# Side-chain edits to a minibinder against a Chloroflexota four-helix bundle protein

The starting design is a 72-residue, three-helix minibinder that lies against a four-helix bundle protein from Chloroflexota. Its third helix runs along the target's last helix, its second reaches the loop beyond, and the turn between its first two helices meets a stretch nearer the target's N-terminus. All structures and binding effects described here come from computation, not measurement.

Target sequence: MSDKFVKFEDWEKTVPDFIKKDSLWESLYYRVALYLYDLVWDDCEILQKDFRAKNNVGQVVRSSGGISANMEEAAGRGIGTPDYVRILKISLDEIRETRGWYYRSRHALPSELLEHRFKVIDRLKALVVNTLNSHKGNLGKKK

Starting binder sequence: ELTPEEEAEIERQLAETQRRLVPFLGREGAEYSIENNRRVARALGYSAAALLEAAQEKLAKFQEVEKELLNA

Computed backbone of the complex, before any changes:
Amino acid sequence: MSDKFVKFEDWEKTVPDFIKKDSLWESLYYRVALYLYDLVWDDCEILQKDFRAKNNVGQVVRSSGGISANMEEAAGRGIGTPDYVRILKISLDEIRETRGWYYRSRHALPSELLEHRFKVIDRLKALVVNTLNSHKGNLGKKK
Amino acid sequence: ELTPEEEAEIERQLAETQRRLVPFLGREGAEYSIENNRRVARALGYSAAALLEAAQEKLAKFQEVEKELLNA
Repeated sequence: MSDKFVKFEDWEKTVPDFIKKDSLWESLYYRVALYLYDLVWDDCEILQKDFRAKNNVGQVVRSSGGISANMEEAAGRGIGTPDYVRILKISLDEIRETRGWYYRSRHALPSELLEHRFKVIDRLKALVVNTLNSHKGNLGKKK
Repeated sequence: ELTPEEEAEIERQLAETQRRLVPFLGREGAEYSIENNRRVARALGYSAAALLEAAQEKLAKFQEVEKELLNA
């Protein structure tokens, strides 16, 4: 078992019950967004030590924090409302930006760590896209 | 044309699919997702079988992403 990466399931067990009581916790995309933020937090320890990369710390902390924060705001507007969809798309934009900061940080991060983080980010993107699509009435061409 | 029995079975499978969506979307999100598909199916004349298939494909997409995430 690799000690360098906290697995999602193991991380999930560390989350306090008062966080898990929120109905938003039921949604996998929210849980993964919080997981990603904690990974970003740990990775910023590495970035802060590189003179050129330390500027990226503020950027990636802001963008990755914005992912879950916008999910919280979207939920507050009511599932299925136009504001829910609009604000959840802002989370998608933050995911995209966070991915960009990881690529720009590649010079200061180990390649195995980068591979793992890109996998997590891309899976989170897929969860949000699937969620947005699940609120469409598109049944394909099956009529 | 579906019999009442066939329609009832589709409804049971839709309810099961909705329950299985809950760990991805939450209870409210899963309910909204299925109800929205029903509205569109009624408006566009899609069959109950097409509605069920779309719901099951939706669930499968979430399950595939979850599997990939847990393997990361």

Binder residues 23 to 27 form backbone hydrogen bonds with target Glu26, Ser27, Leu28 and Arg31. Binder Phe62, Val65 and Leu69 provide a nonpolar face toward target Phe8, Val32, Ala126 and Leu127. Each round edits the best design so far, called the parent, and is judged against it.

## 1. Position 28

The first round changes binder glutamate 28 to aspartate. The glutamate, in the second helix, rests against target Ile79.

The complex bearing this edit is predicted to be about as tight as the parent's. The shorter Asp28 only grazes Ile79, while binder Tyr32 loses a hydrogen bond and binder Glu57 a salt bridge. An acidic side chain is an indifferent partner for isoleucine, so the original contact probably contributes little. The parent is retained.

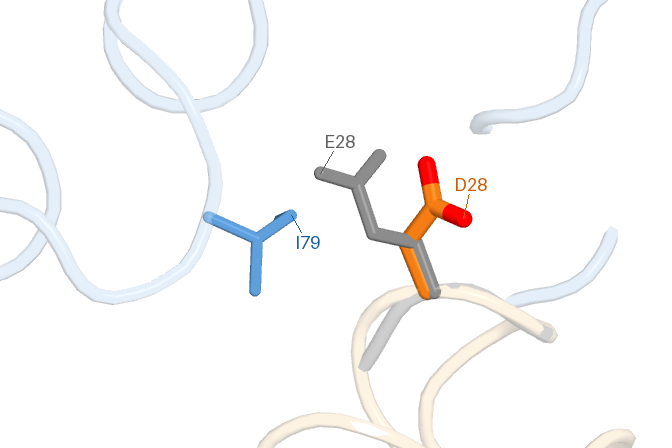
Glutamate 28 to aspartate beside target Ile79, with the old side chain in gray, the new one in orange and target residues in blue. Only one of the repeated predictions is pictured each time, with dashes for its possible hydrogen bonds; a bond that most other predictions lack is treated as absent in the text.

## 2. Position 50

Binder alanine 50, in the third helix and touching target Lys142, is changed to proline.

The model expects binding to fall. Pro50 keeps no steady contact with the target. Binder Leu51 finds target Leu139, but the second helix loses packing against target Glu26, Ile79 and Gly137. Proline lacks an amide hydrogen and restricts the backbone, so it may disturb how the helices sit together. The edit is dropped.

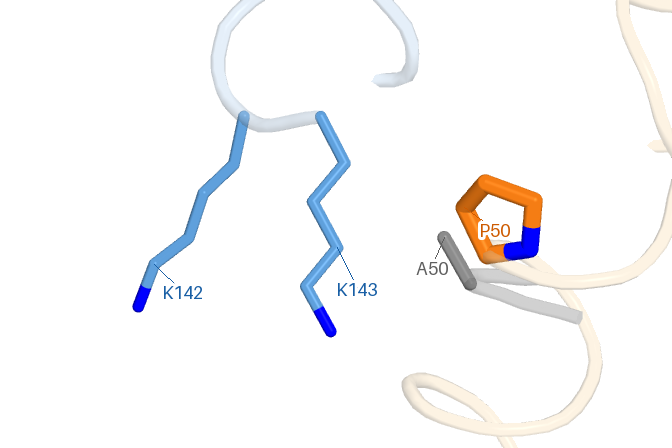
Alanine 50 to proline, with target Lys142 and Lys143.

## 3. Position 57

Binder glutamate 57, which forms a salt bridge from the third helix to target Lys142, is changed to aspartate.

Relative to the parent, the computed interaction is neither stronger nor weaker. Asp57 makes the same salt bridge, presumably because the long, flexible lysine can accommodate a shorter acid. The parent stays.

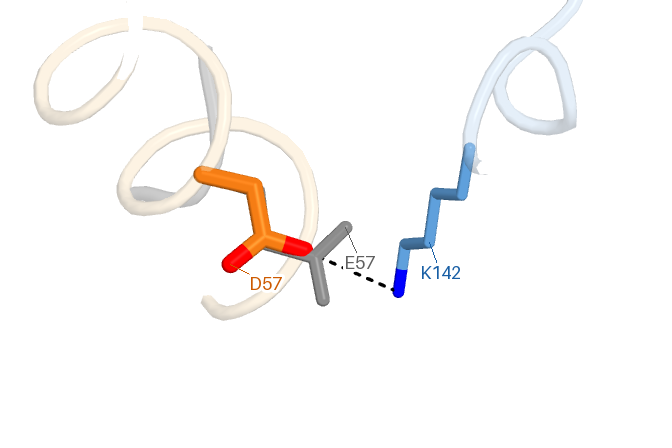
Glutamate 57 to aspartate, with target Lys142.

## 4. Position 46

Binder tyrosine 46 is changed to glycine. From the loop between the second and third helices, the tyrosine lies against target Leu139, Lys142 and Lys143 and hydrogen-bonds to the backbone of Gly140.

The glycine variant is predicted to be a comparable binder to the parent. Gly46 has no lasting target contact, and binder Asn37, Glu53 and Glu57 also give up contacts with the target's tail. That so much can go at no evident cost suggests that the tip of the tail is mobile and provides little grip. The edit is not adopted.

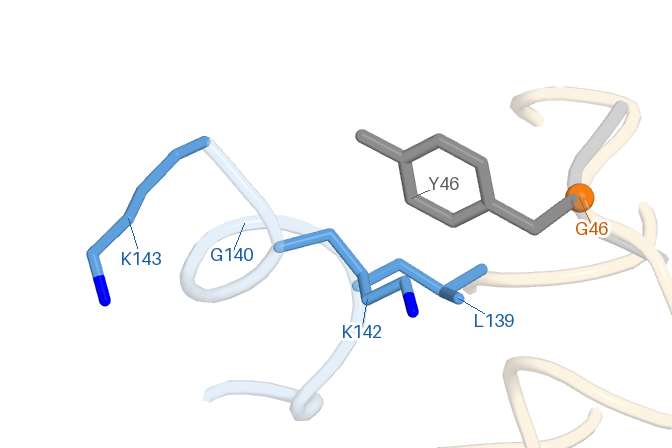
Tyrosine 46 to glycine, with target Leu139, Gly140, Lys142 and Lys143.

## 5. Position 33

Binder serine 33, in the second helix, is changed to alanine. Its hydroxyl hydrogen-bonds to the backbone of target Ser134.

The complex with alanine is likely tighter than the parent's, according to the model. Ala33 hardly contacts Ser134, but binder Asn36 takes up a hydrogen bond to that backbone and binder Val40 gains contact with target Asn138. Binder Arg27 loses its salt bridge to target Glu26, and binder Tyr32 its bond to target Gly80. Alanine favors a helix more than serine does, and may let this one settle better against the target. This design becomes the parent.

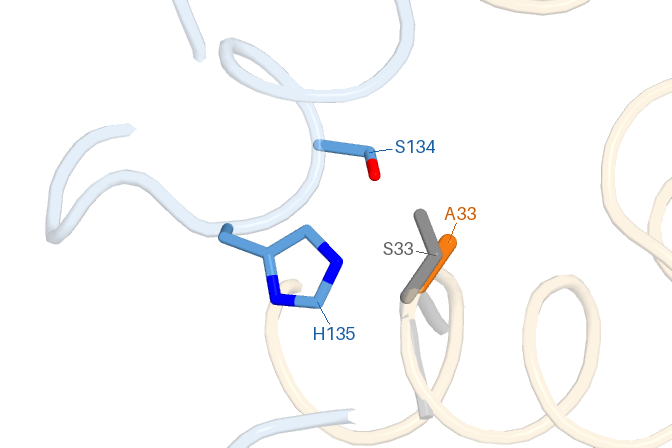
Serine 33 to alanine, with target Ser134 and His135.

## 6. Position 58

Binder lysine 58, which in this parent leans from the third helix against target Ser134, is changed to arginine.

The model expects binding to rise. Arg58 hydrogen-bonds to target Asn130 and to the backbones of Asn130 and Asn133, while lying against Asn133 and Ser134. Binder Lys61 also reaches Asn130, and the salt bridge from binder Arg27 returns. The broad guanidinium group offers several hydrogen-bond donors, which plausibly suits the carbonyls exposed where the target's helix ends. Arg58 joins Ala33 in the new parent.

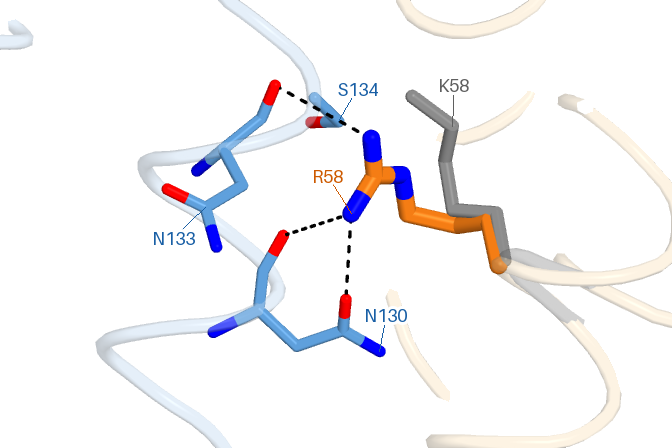
Lysine 58 to arginine, with target Asn130, Asn133 and Ser134.

## 7. Position 36

Binder asparagine 36, in the second helix, is changed to lysine. The asparagine hydrogen-bonds to the backbones of target Ser134 and Lys136 and rests against His135.

Relative to the parent, this edit makes the predicted interaction much weaker. Lys36 merely brushes target His135, Lys136 and Gly137, and neighboring contacts from binder Tyr32, Val40 and Arg58 are partly lost, although Tyr32 regains its bond to target Gly80. A compact amide can both donate and accept hydrogen bonds at close range, whereas lysine only donates and brings positive charge toward a lysine-rich tail. Either difference could explain the loss, and Asn36 stays.

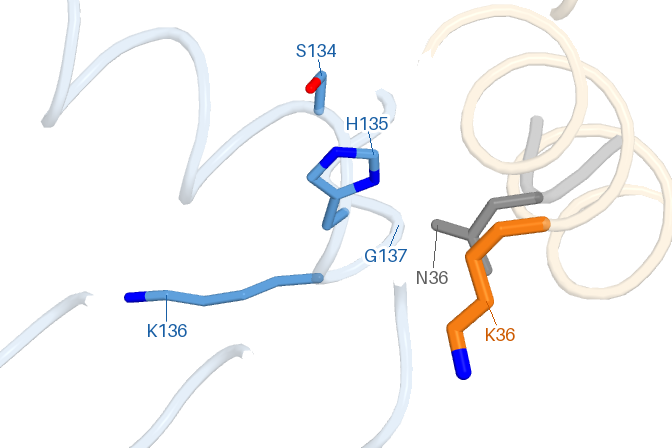
Asparagine 36 to lysine, with target Ser134, His135, Lys136 and Gly137.

## 8. Position 58

Binder arginine 58, with its hydrogen bonds to target Asn130 and Asn133, is changed to asparagine.

The variant is predicted to be a far weaker binder than the parent. Asn58 bonds only to target Ser134. Binder Asn36 also loses its bonds to the target backbone, and binder Val40 its contact with target Gly137. Asparagine seems too short to reach arginine's partners, and the disturbance appears to spread to the second helix. The edit is discarded.

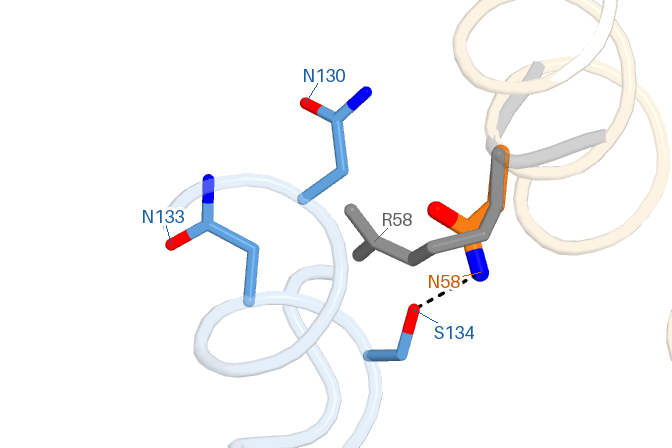
Arginine 58 to asparagine, with target Asn130, Asn133 and Ser134.

## 9. Position 32

Binder tyrosine 32, whose ring extends from the second helix to target Ile79, Gly80 and His135, is changed to phenylalanine.

The modelled complex is likely no different in strength from the parent's. Phe32 touches the same residues. The hydroxyl makes no hydrogen bond to the target in this parent, so the ring probably supplies whatever the position contributes. The parent is unchanged.

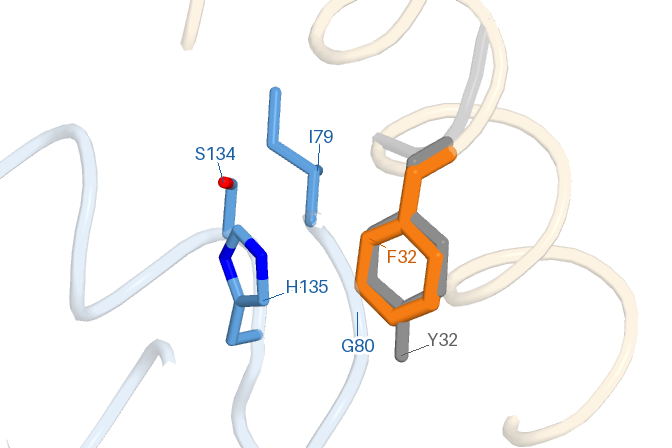
Tyrosine 32 to phenylalanine, with target Ile79, Gly80, Ser134 and His135.

## 10. Position 44

Binder leucine 44, at the end of the second helix and in faint contact with target Gly137, is changed to tyrosine.

The model expects binding to hold. The backbone of Tyr44 hydrogen-bonds to target Lys143, while binder Arg58 loses its bond to the backbone of target Asn130. The ring itself finds no steady partner, which suggests that extra bulk has little to offer at this edge. Leucine is kept.

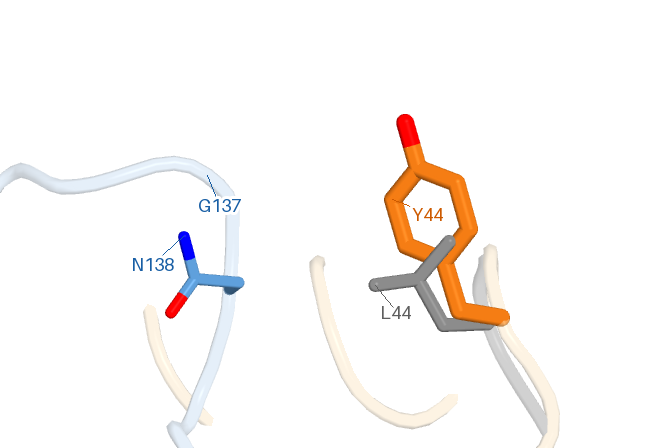
Leucine 44 to tyrosine, with target Gly137 and Asn138.

## 11. Position 58

Binder arginine 58, the partner of target Asn130, Asn133 and Ser134, is changed to glutamate.

The computed interaction is weaker than the parent's. Glu58 lies against Ser134 but forms no hydrogen bonds to the target, and contacts along the target's tail rearrange. A carboxylate cannot donate to backbone carbonyls, which fits the inference that this site rewards both reach and donors. The contacts do not clearly explain why glutamate costs less than asparagine. Arg58 remains.

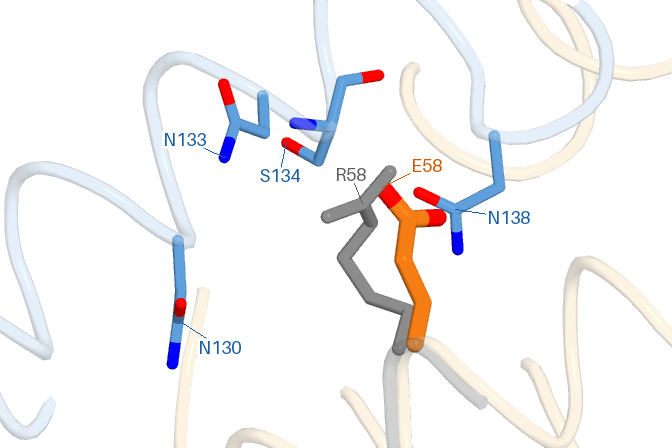
Arginine 58 to glutamate, with target Asn130, Asn133, Ser134 and Asn138.

## 12. Positions 23, 25 and 68

This round changes binder proline 23 to alanine, leucine 25 to asparagine and glutamate 68 to lysine. At the end of the first helix, the backbones of Pro23 and Leu25 bond to target Arg31 and Ser27 respectively, and the leucine side chain meets target Thr131. Glu68, in the third helix, forms a salt bridge with target Arg123.

The variant is predicted to be a far weaker binder, and the model cannot place it reliably on the target. Losing proline's rigidity, making the leucine site polar and setting a positive charge opposite Arg123 are all plausible causes, but this round cannot separate them. None of the edits is kept.

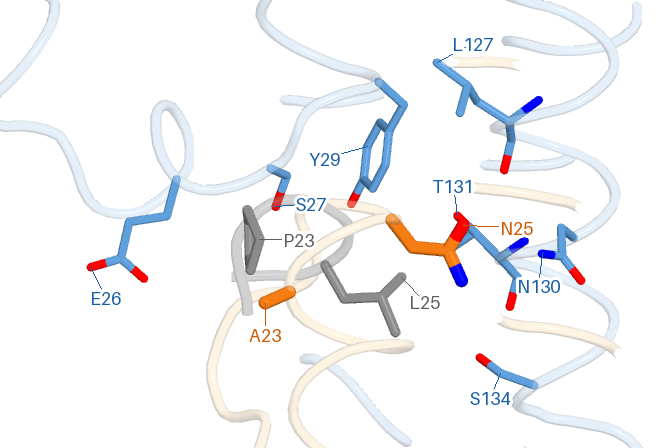
Proline 23 to alanine and leucine 25 to asparagine, laid onto the parent's pose, with target Glu26, Ser27, Tyr29, Leu127, Asn130, Thr131 and Ser134.

## 13. Positions 28, 33 and 53

The edits are binder glutamate 28 to aspartate, alanine 33 to asparagine and glutamate 53 to aspartate. Glu28 touches target Ile79, Ala33 sits just off target Ser134, and Glu53 forms a salt bridge from the third helix to target Lys141.

The resulting complex is predicted to be much looser than the parent's. Each new residue only skims its partner, and the salt bridge to Lys141 is gone. Asp28 was neutral in an earlier parent, which casts some suspicion on the other edits without isolating either. Asparagine and aspartate are also poorer helix formers than the residues they replace. The parent stands.

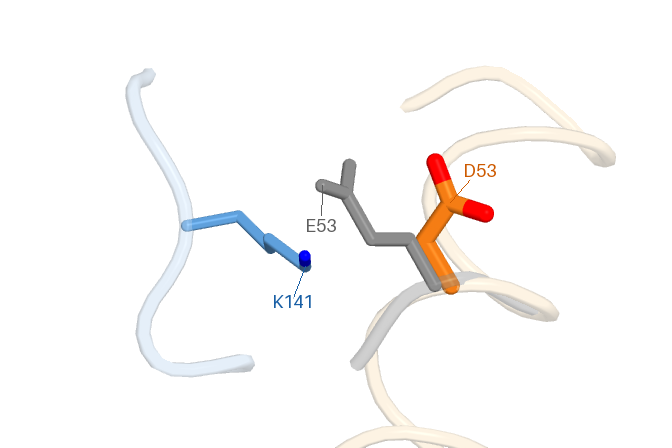
Glutamate 53 to aspartate, with target Lys141.

## 14. Position 25

Binder leucine 25, which bonds through its backbone to target Ser27 and sets its side chain against target Thr131, is changed to lysine.

The model expects binding to fall sharply and finds no dependable placement for the binder. There are thus no new contacts to read, but leucine probably fills a sheltered site that accepts a charge poorly. The asparagine of round 12 fits this preference for a nonpolar residue, though it was not tested alone. Leu25 is retained.

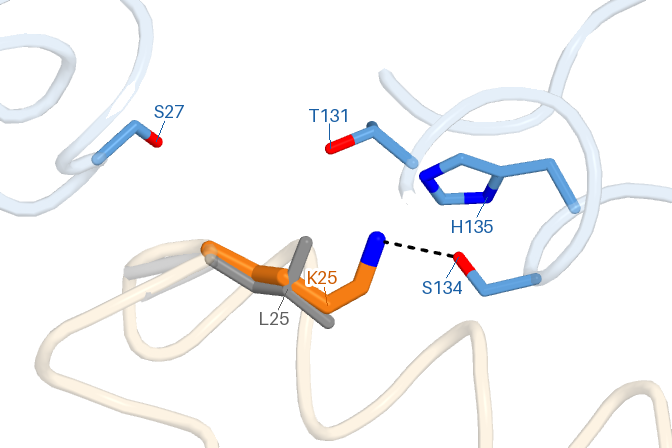
Leucine 25 to lysine, with target Ser27, Thr131, Ser134 and His135.

## 15. Positions 27, 58 and 62

Binder arginine 27 is changed to lysine, arginine 58 to lysine and phenylalanine 62 to aspartate. Arg27 makes a backbone hydrogen bond and a salt bridge with target Glu26, Arg58 bonds to target Asn130 and Asn133, and Phe62 covers target Leu127 and Asn130.

Together these edits make the predicted interaction much weaker. Lys27 keeps only the backbone bond, Lys58 touches target Asn130 and Ser134 without hydrogen bonding, and Asp62 bonds to Asn130 but leaves Leu127. Round 6 already favored arginine over lysine at 58, and replacing a ring with a charge beside a leucine may add to the cost. The edits are rejected.

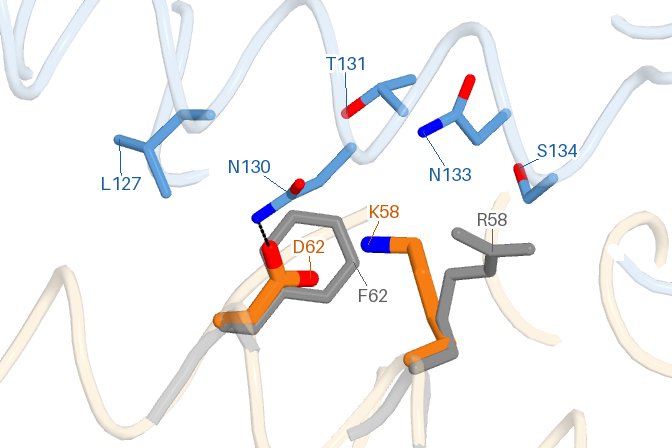
Arginine 58 to lysine and phenylalanine 62 to aspartate, with target Leu127, Asn130, Thr131, Asn133 and Ser134.

## 16. Positions 28, 37 and 72

The edits are binder glutamate 28 to alanine, asparagine 37 to alanine and alanine 72 to leucine. In the second helix, Glu28 touches target Ile79 and Asn37 touches target Leu139, while the terminal Ala72 meets target Lys119.

This variant is predicted to be a stronger binder than the parent. Both alanines make only glancing contact, whereas Leu72 nestles against target Lys119 and Val120 and bonds through its backbone to target Lys7. Binder Arg58 leaves target Asn130, gaining a bond to the backbone of Asn138 and contact with Leu139. Added nonpolar contact, a steadier helix and room for the arginine could each contribute, so no single edit earns the credit. All three enter the new parent.

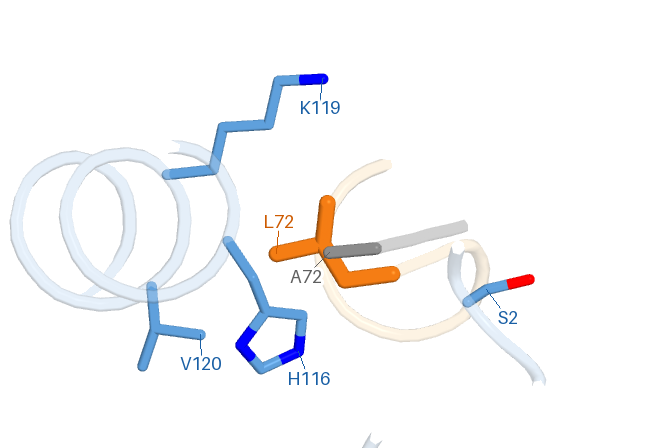
Alanine 72 to leucine, with target Ser2, His116, Lys119 and Val120.

## 17. Positions 37, 58 and 72

Binder alanine 37 is changed to asparagine, arginine 58 to lysine and leucine 72 to alanine, restoring the starting residues. Ala37 grazes target Leu139, Arg58 bonds to the backbones of target Asn133 and Asn138, and Leu72 contacts target Lys7, Lys119 and Val120.

The complex is predicted to be far looser than the parent's. Asn37 regains Leu139, but Lys58 only rests against target Ser134, and Ala72 has just fleeting contact with target Ser2 and His116. The result agrees with the preference for arginine at 58, although the share of each edit is unresolved. The parent is kept.

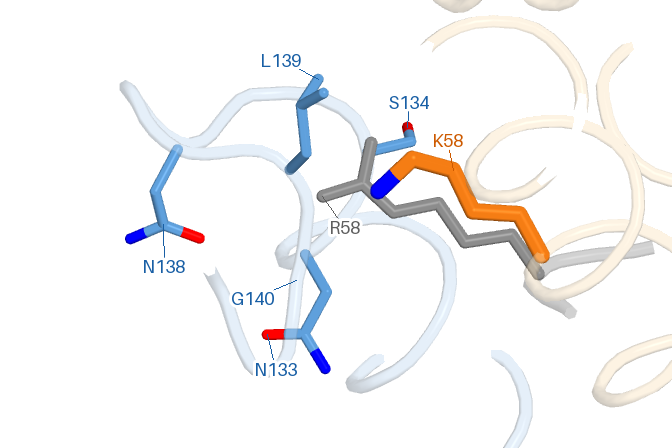
Arginine 58 to lysine, with target Asn133, Ser134, Asn138, Leu139 and Gly140.

## What the target wants from a binder

The best design overall is that of round 16, which carries Ala28, Ala33, Ala37, Arg58 and Leu72. Its interface is modelled with confidence, and it is predicted to bind far better than the starting design.

Final binder sequence: ELTPEEEAEIERQLAETQRRLVPFLGRAGAEYAIENARRVARALGYSAAALLEAAQERLAKFQEVEKELLNL

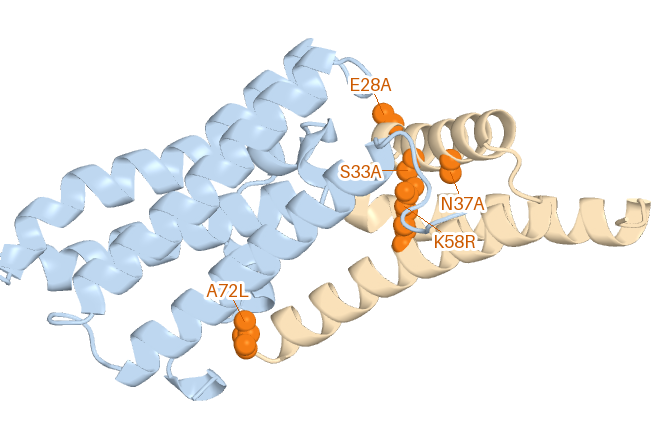
The whole final complex, with the target in pale blue, the binder in pale orange and side chains that differ from the start as orange spheres.

The predictions favor a binder that grips the backbone where the target's last helix ends. This calls for a long, donor-rich arginine at binder position 58, a compact amide at 36 and a small alanine at 33. They also favor nonpolar leucine at 25, against target Thr131, and accept either tyrosine or phenylalanine at 32. Along the third helix, binder Phe62, Val65 and Leu69 keep their nonpolar contacts and Glu68 pairs with target Arg123, though none was tested alone. Leucine at 72 and alanines at 28 and 37 are favored as a group.

The predictions argue against lysine at binder positions 25 and 36, against lysine, asparagine or glutamate at 58, and against proline at 50. Large rings at 44 and 46, aimed at the tip of the target's tail, appear to offer little.